The target was phosphoribosyl-ATP pyrophosphatase: MPEDDVLNRLMSEIHNKAAQLPEKSYTTHLIRGGVEKMGAKILEEAAEVVDAAEKSTASDNDHLVYEACDVLYHLWVLLGSRGVTVDDLRRELQRREGTSGLEEKASRKAPDAT

The starting binder was a nanobody (VHH): QVQLVESGGGLVQAGGSLRLSCAASGFTVSSSWMAWYRQAPGKQRELVAAIFKFDDTMYADFVKGRFTISRGNAKNTVYLQMNSLSVEDTAVYYCATMLRHNRDGNFDYWGQGTQVTVSS

A model of the two together, with the target as the first chain:
């Protein structure tokens, strides 16, 4: 199931491109620009999502979905260039489903608080 | 209907300059990935320059600072300023766009090309 979803396939493709750095690749262009370039792209695409949301209607979210996928792509490039997997993201989100931020910090303080 | 129309090619002496234009219709260049490619006789089509959202640019290594890609959003047009031209730059130059993001190299629409000929 997780291996079959498009988000996993996208991340795997980015891992491959980070290893190979093909010359005719926008993904390579982003990775070679470093965290500064990749981060700027994420922020720029996030602004496009907000703009698309302001212009969307109840019956037409196609452009909003398009821009949201641009954010996901650029986020995946940054994460994948650092070796992060979709499973890493799932584990963190699953951990949050049952734990508040304050409860999480309290549990991490056990070694030093007592 | 998406269309790309290149212009500005022609004959130029080595060391000279040309400015290519790519007039776009059916979509907005400011929000699209745009590129210039070239193809010399007997060679494969190769990337020259690309411009992405927010004017992020990418150039082939052979450009070496001689060319500049830009866009004029008011005219819905993409430009390639070519300086210090050499005989090696002789080719048909194509404008291309990618309206849907994919994993690179899948430019959806292409112009018919404009010939650039550099004489020595």
């Amino acid at each position: 199931m997780p291996e079959d979803d498009v988000l996993n396939r996208l991340m795997s493709e980015i891992h491959n491109k980070a290893a190979q750095l093909p010359e005719k690749s926008y993904t390579t262009h982003l990775i070679r620009g470093g965290v500064e370039k990749m981060g700027a792209k994420i922020l720029e695409e996030a602004a496009e999502v907000v703009d698309a949301a302001e212009k969307s209607t109840a019956s037409d979210n196609d452009h909003l979905v398009y821009e949201a996928c641009d954010v996901l792509y650029h986020l995946w490039v940054l994460l994948g260039s650092r070796g992060v997997t979709v499973d890493d993201l799932r584990r963190e989100l699953q951990r949050r489903e049952g734990t508040s931020g304050l409860e999480e910090k309290a549990s991490r303080k056990a070694p030093d608080a007592t | 209907q998406v269309q790309l129309v290149e212009s500005g090619g022609g004959l130029v002496q080595a060391g000279g300059s040309l400015r290519l234009s790519c007039a776009a219709s059916g979509f907005t260049v400011s929000s699209s990935w745009m590129a210039w490619y070239r193809q010399a006789p007997g060679k494969q089509r190769e990337l020259v320059a690309a411009i992405f959202k927010f004017d992020d640019t990418m150039y082939a290594d052979f450009v070496k600072g001689r060319f500049t890609i830009s866009r004029g959003n008011a005219k819905n047009t993409v430009y390639l300023q070519m300086n210090s031209l050499s005989v090696e730059d002789t080719a048909v130059y194509y404008c291309a766009t990618m309206l849907r993001h994919n994993r690179d190299g899948n430019f959806d629409y292409w112009g018919q090309g404009t010939q650039v000929t550099v004489s020595s």

All structures and outcomes described here were predicted computationally, and none has been tested by experiment.

The first step combined D56Y in the binder's CDR2 with L99W in its CDR3 (numbered sequentially along the chain). D56 had formed salt bridges with target K37 and K41 and a hydrogen bond to target H29, while L99 only grazed target Y66. The variant came out behind the starting design in the prediction. The model could not place it reliably. Removing a carboxylate from between two lysines was a plausible cause, although the bulky tryptophan may also have contributed.

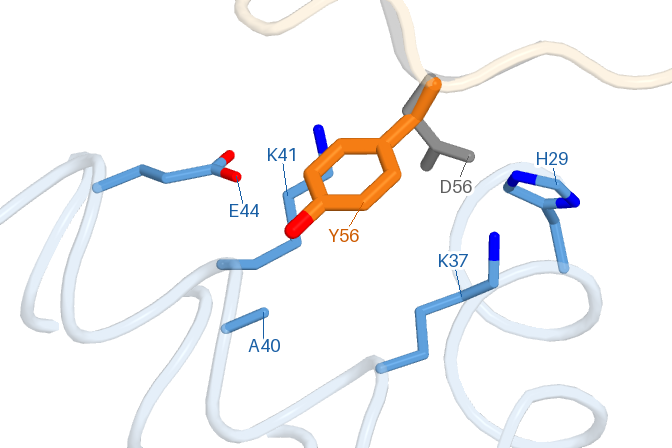
D56Y is laid onto the earlier pose near target H29, K37 and K41, with the old side chain in gray, the new one in orange and target residues in blue. In every panel, a dashed line is a polar contact in that particular model; the text goes by what most predictions agree on, which may be fewer bonds.

K53R altered a CDR2 lysine that formed salt bridges with target E45, E67 and D70 and a backbone hydrogen bond to target K41. The edit was predicted to strengthen binding, and the variant became the parent sequence, the best design so far and the basis for further edits. Arginine kept those contacts and also packed against target E48, forming another salt bridge. Its longer reach and broad guanidinium group probably helped it span the acidic cluster in this setting.

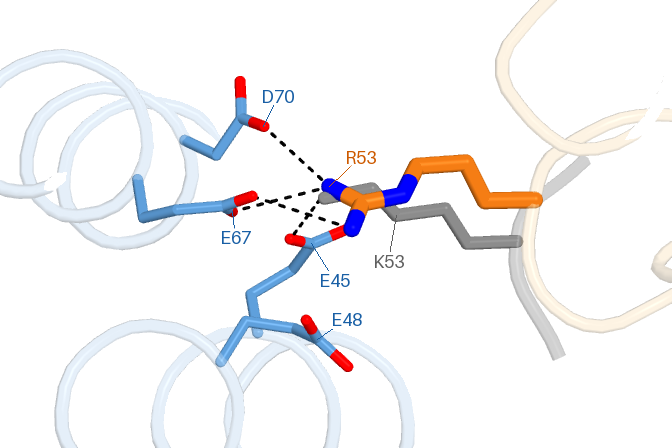
K53R is shown with target E45, E48, E67 and D70.

Next door, F54R replaced a ring that rested against target E44, E45 and E48. By the model, this variant was far less likely to bind. No dependable pose emerged. Although three glutamates might seem to invite a positive charge, their methylene groups also offer a packing surface, which apparently suited a flat ring better than a long, flexible cation.

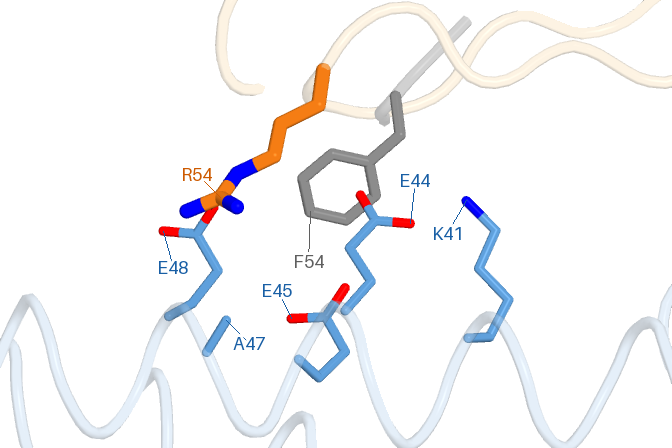
F54R is shown with target K41, E44, E45 and E48.

The next step paired W33A in CDR1 with H101Y in CDR3. W33 had packed against target Y26, and H101 had lain against target Y66 and hydrogen-bonded to it. The pair scored below the parent sequence. Its placement on the target was uncertain. Alanine could hardly replace the surface of an indole ring, but that loss could not be separated from the effect of the tyrosine.

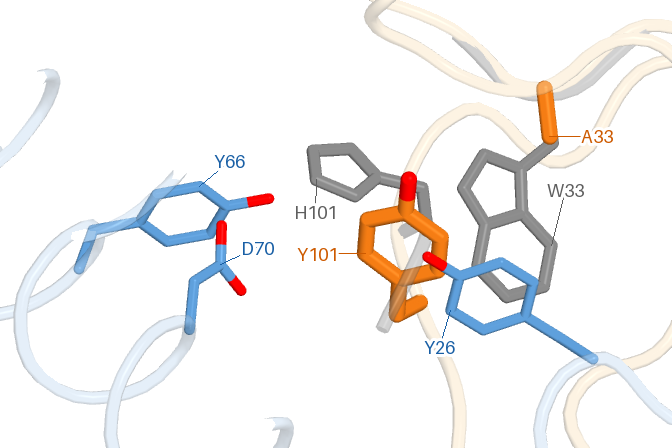
W33A and H101Y are laid onto the earlier pose beside target Y26, Y66 and D70.

F52P and T57N were made together in CDR2, where F52 touched target Y26 and H29 and the backbone of T57 hydrogen-bonded to the same histidine. Predicted binding weakened sharply, and the model settled on no reliable complex. Proline removes the aromatic ring and restricts the backbone, so it may have distorted the loop, though T57N could have shared the responsibility.

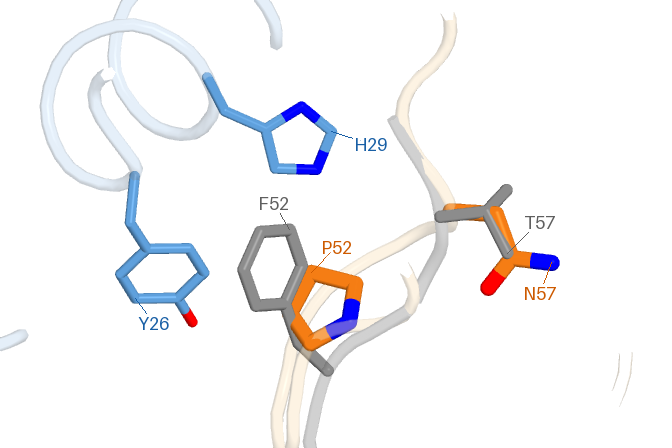
F52P and T57N are laid onto the earlier pose beside target Y26 and H29.

G105L added a side chain at a CDR3 position that had made no consistent contact with the target. The variant came out far ahead in the prediction and became the parent sequence. Leucine packed against target K24 and S25, and the pose shifted. Binder R103 gained a backbone-to-backbone hydrogen bond with target Y26, and binder N106 a hydrogen bond to target K24, while binder D104 gave up its contacts with target S25 and the Y26 backbone. The new packing, perhaps aided by a less flexible backbone, seemed to seat CDR3 better against this target loop.

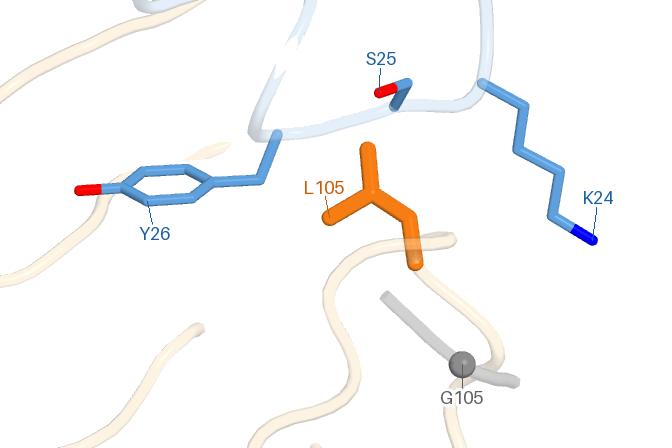
G105L is shown near target K24, S25 and Y26, with the old binder laid onto the new pose.

D56N exchanged an acid for an amide of nearly the same shape. In the shifted pose, D56 touched and hydrogen-bonded to target H29 and formed a salt bridge with target K37. The edit scored far below the parent sequence, leaving no trustworthy pose. Since asparagine preserves size but cannot form a salt bridge, the result suggested that negative charge mattered here.

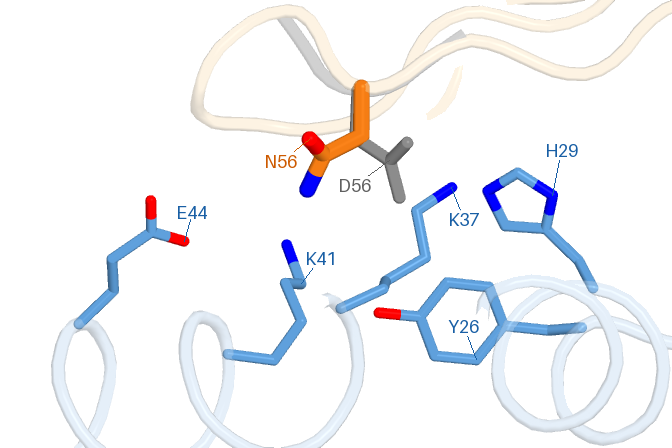
D56N is laid onto the earlier pose near target H29, K37 and K41.

D56E lengthened the same aspartate, the partner of target H29 and K37, by one methylene group. The model judged the variant much less likely to bind. Glutamate kept both partners and also formed a salt bridge with target K41, so its own contacts did not explain the result. Elsewhere, binder L105 lost its packing against target S25, and binder N106 its hydrogen bond to target K24. The extra length may have nudged the binder out of register, and charge alone was evidently insufficient.

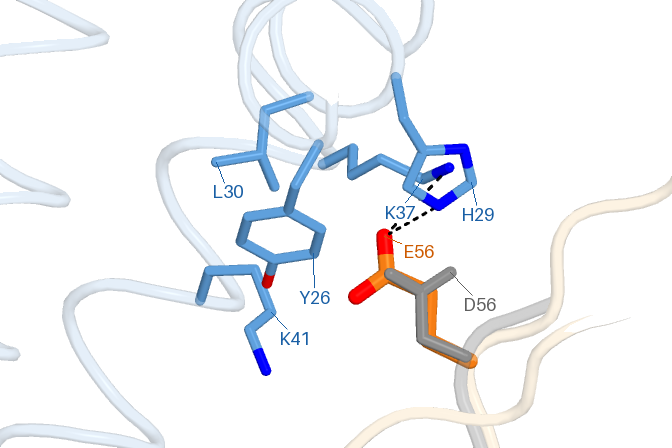
D56E is shown with target Y26, H29, K37 and K41.

In CDR3, D104W replaced an aspartate with mixed surroundings: a salt bridge to target K17 and a like charge nearby in target E13. This edit was predicted to weaken binding. Tryptophan spread across target K17, P22, K24 and S25, but the salt bridge was gone, as was the hydrogen bond from binder N106 to target K24. The added surface probably did not repay those polar losses.

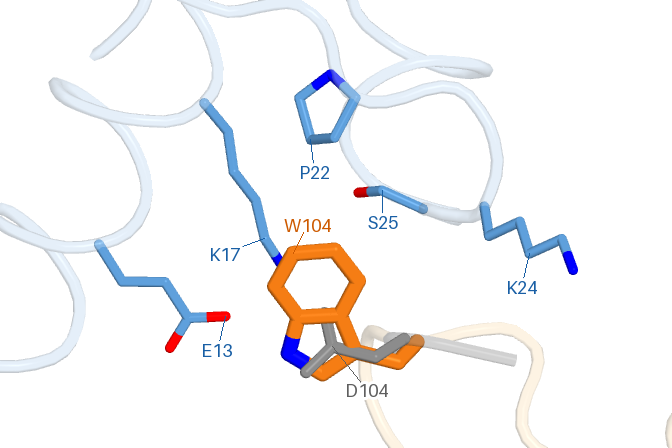
D104W is shown with target E13, K17, P22, K24 and S25.

F52Y added a hydroxyl to the binder ring that lay against target Y26 and H29. The variant fell far behind in the prediction. Tyrosine made only glancing contact with target Y26, K41, E45 and D70. Binder F54 also lost its packing against target E45, and binder D56 against target H29. The site appeared to have little room for a polar extension, with the disturbance spreading along CDR2.

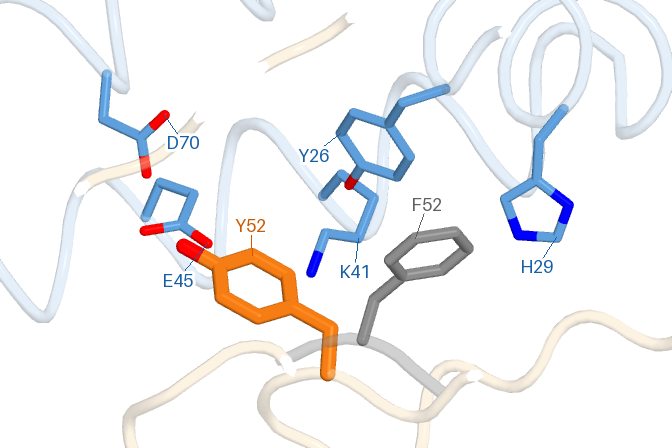
F52Y is shown with target Y26, H29, K41, E45 and D70.

The following step joined W33Y with R53S. W33 had leaned on target Y26, and R53 had paired with target E45, E48, E67 and D70. Together the edits made binding far less likely, by the model, and the binder's position became uncertain. Serine has neither the reach nor the charge to engage the acidic cluster, a likely explanation, although the smaller ring at position 33 was not tested alone.

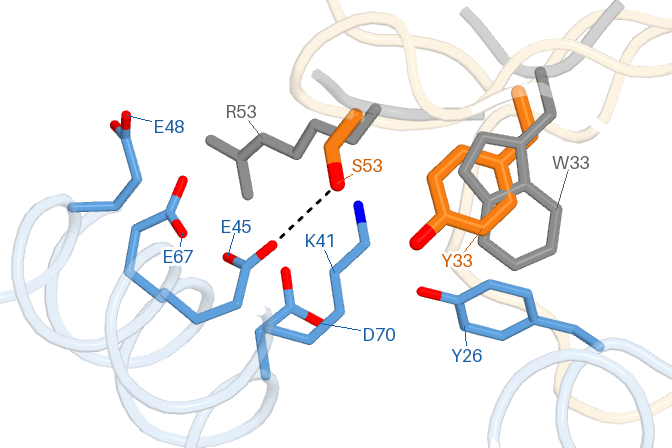
W33Y and R53S are shown with target Y26, E45, E48, E67 and D70.

F54H put an imidazole in place of the phenyl ring lying on target E44, E45 and E48. It scored about level with the parent sequence, which was retained. Histidine still packed against E44 and E48 and added a hydrogen bond to the latter. Set beside F54R, this suggested that the position favored a flat ring but tolerated polarity within it.

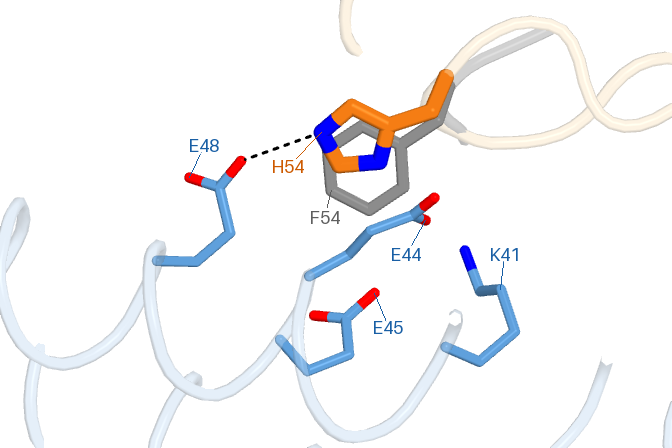
F54H is shown with target K41, E44, E45 and E48.

R53K returned lysine to the position where arginine bridged target E45, E48, E67 and D70. Predicted binding was essentially unchanged, and arginine stayed. Lysine lost target E48 but kept the other salt bridges and the backbone hydrogen bond to target K41. The earlier advantage of arginine thus seemed to depend on context, and with L105 in place either cation served.

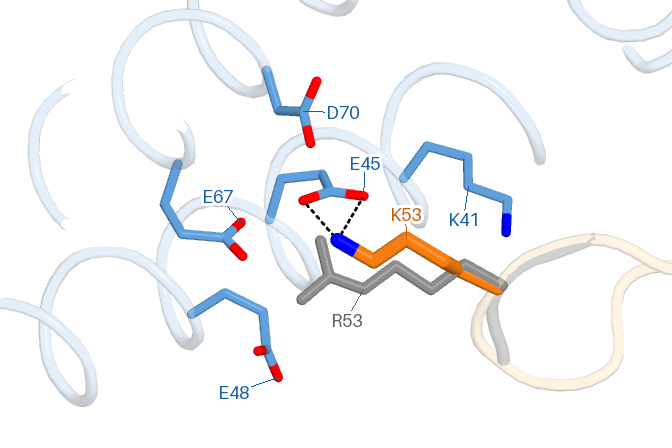
R53K is shown with target K41, E45, E48, E67 and D70.

H101P and R103Y were then introduced together in CDR3. By this stage H101 only brushed target Y66, while R103 packed against target Y73 and shared a backbone hydrogen bond with target Y26. The variant scored far above the parent sequence and took its place. Proline packed against Y66, and tyrosine kept both of the arginine's contacts while adding packing against Y26. A stiffer loop and a ring among the target's tyrosines were both plausible benefits, which this step alone could not separate.

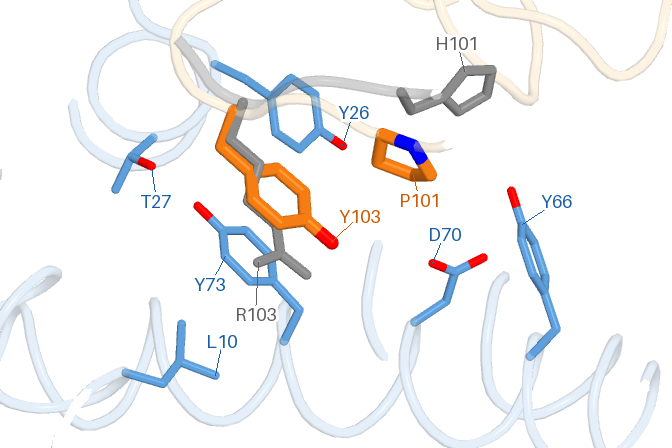
H101P and R103Y are shown with target Y26, Y66 and Y73.

The next step combined F54H with P101G, changing the ring on target E44, E45 and E48 and the proline on target Y66. The prediction put this variant far behind. Histidine again touched E44 and E48 and hydrogen-bonded to E48, whereas glycine made no lasting contact. Binder D56 lost its hold on target K41, and binder D61 no longer sat near the like charge of target E23. Because F54H had been neutral earlier, suspicion fell on glycine, which removes packing surface and loosens the backbone.

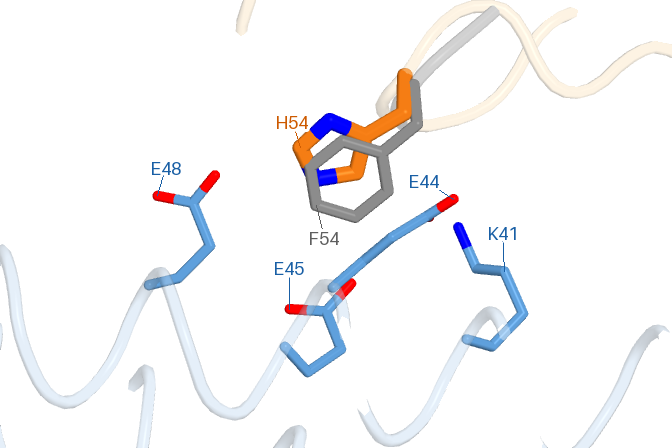
The F54H edit of this pair is shown with target K41, E44, E45 and E48.

F54H was also made alone in the same parent sequence, where phenylalanine still contacted target E44, E45 and E48. The two designs came out about even in the prediction, and phenylalanine was kept. Histidine packed against and hydrogen-bonded to both E44 and E48. Binder R53 and D56 lost their contacts with target K41 at no evident net cost. The comparison pointed to P101G as the main source of the preceding drop.

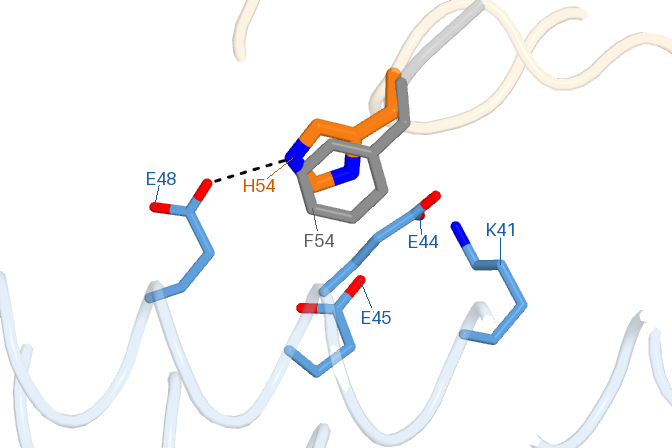
F54H alone is shown with target K41, E44, E45 and E48.

Y103R restored arginine where tyrosine had packed against target Y26 and Y73 and bonded to the Y26 backbone. The reversal was predicted to weaken binding. Arginine retained the backbone bond and the Y73 contact but lost the packing against Y26, and binder P101 no longer packed against target Y66. Tyrosine therefore appeared to contribute in its own right, perhaps partly by holding the nearby proline in place.

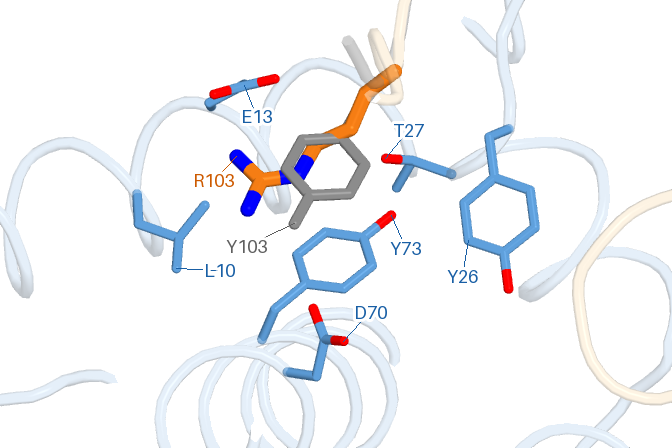
Y103R is shown with target E13, Y26, T27 and Y73.

The best design of the series carried K53R, H101P, R103Y and G105L. It scored far above the starting design, and its interface was predicted with confidence.

Its sequence was: QVQLVESGGGLVQAGGSLRLSCAASGFTVSSSWMAWYRQAPGKQRELVAAIFRFDDTMYADFVKGRFTISRGNAKNTVYLQMNSLSVEDTAVYYCATMLRPNYDLNFDYWGQGTQVTVSS

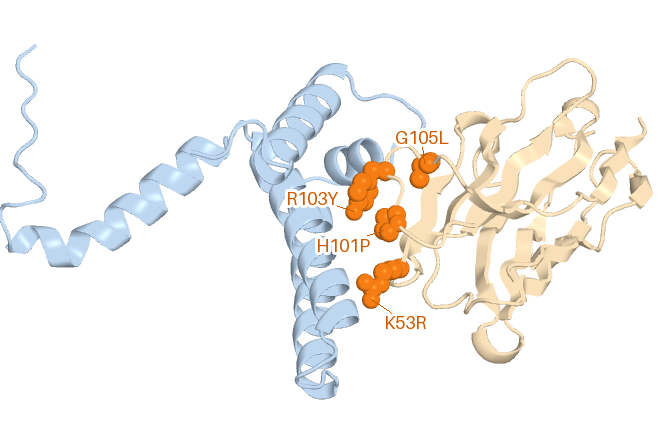
The whole final complex is shown with the target in pale blue, the binder in pale orange and the side chains that differ from the start as orange spheres.

Taken together, the predictions favored a binder that matched the target's charges with CDR2 and packed against its tyrosines and the K24 to Y26 stretch with CDR3. In CDR2, they favored a long cation at position 53 facing target E45, E67 and D70, with arginine at least as good as lysine. At position 56 they favored aspartate beside target H29 and K37, where both charge and length seemed to count. Position 52 did best with phenylalanine against target Y26 and H29, while position 54 accepted phenylalanine or histidine over target E44 and E48.

In CDR3, the model preferred proline at 101 against target Y66, tyrosine at 103 against target Y26 and Y73, aspartate at 104 near target K17, and leucine at 105 against target K24 and S25. Binder W33 also remained on target Y26, though its replacements were tested only alongside other edits.

The predictions argued against a hydroxyl on the ring at binder position 52, arginine at 54, a neutral or longer side chain at 56, glycine at 101 or 105, and tryptophan at 104. Even edits as conservative as F52Y and D56E carried large predicted costs, so close fit appeared to matter alongside chemical class.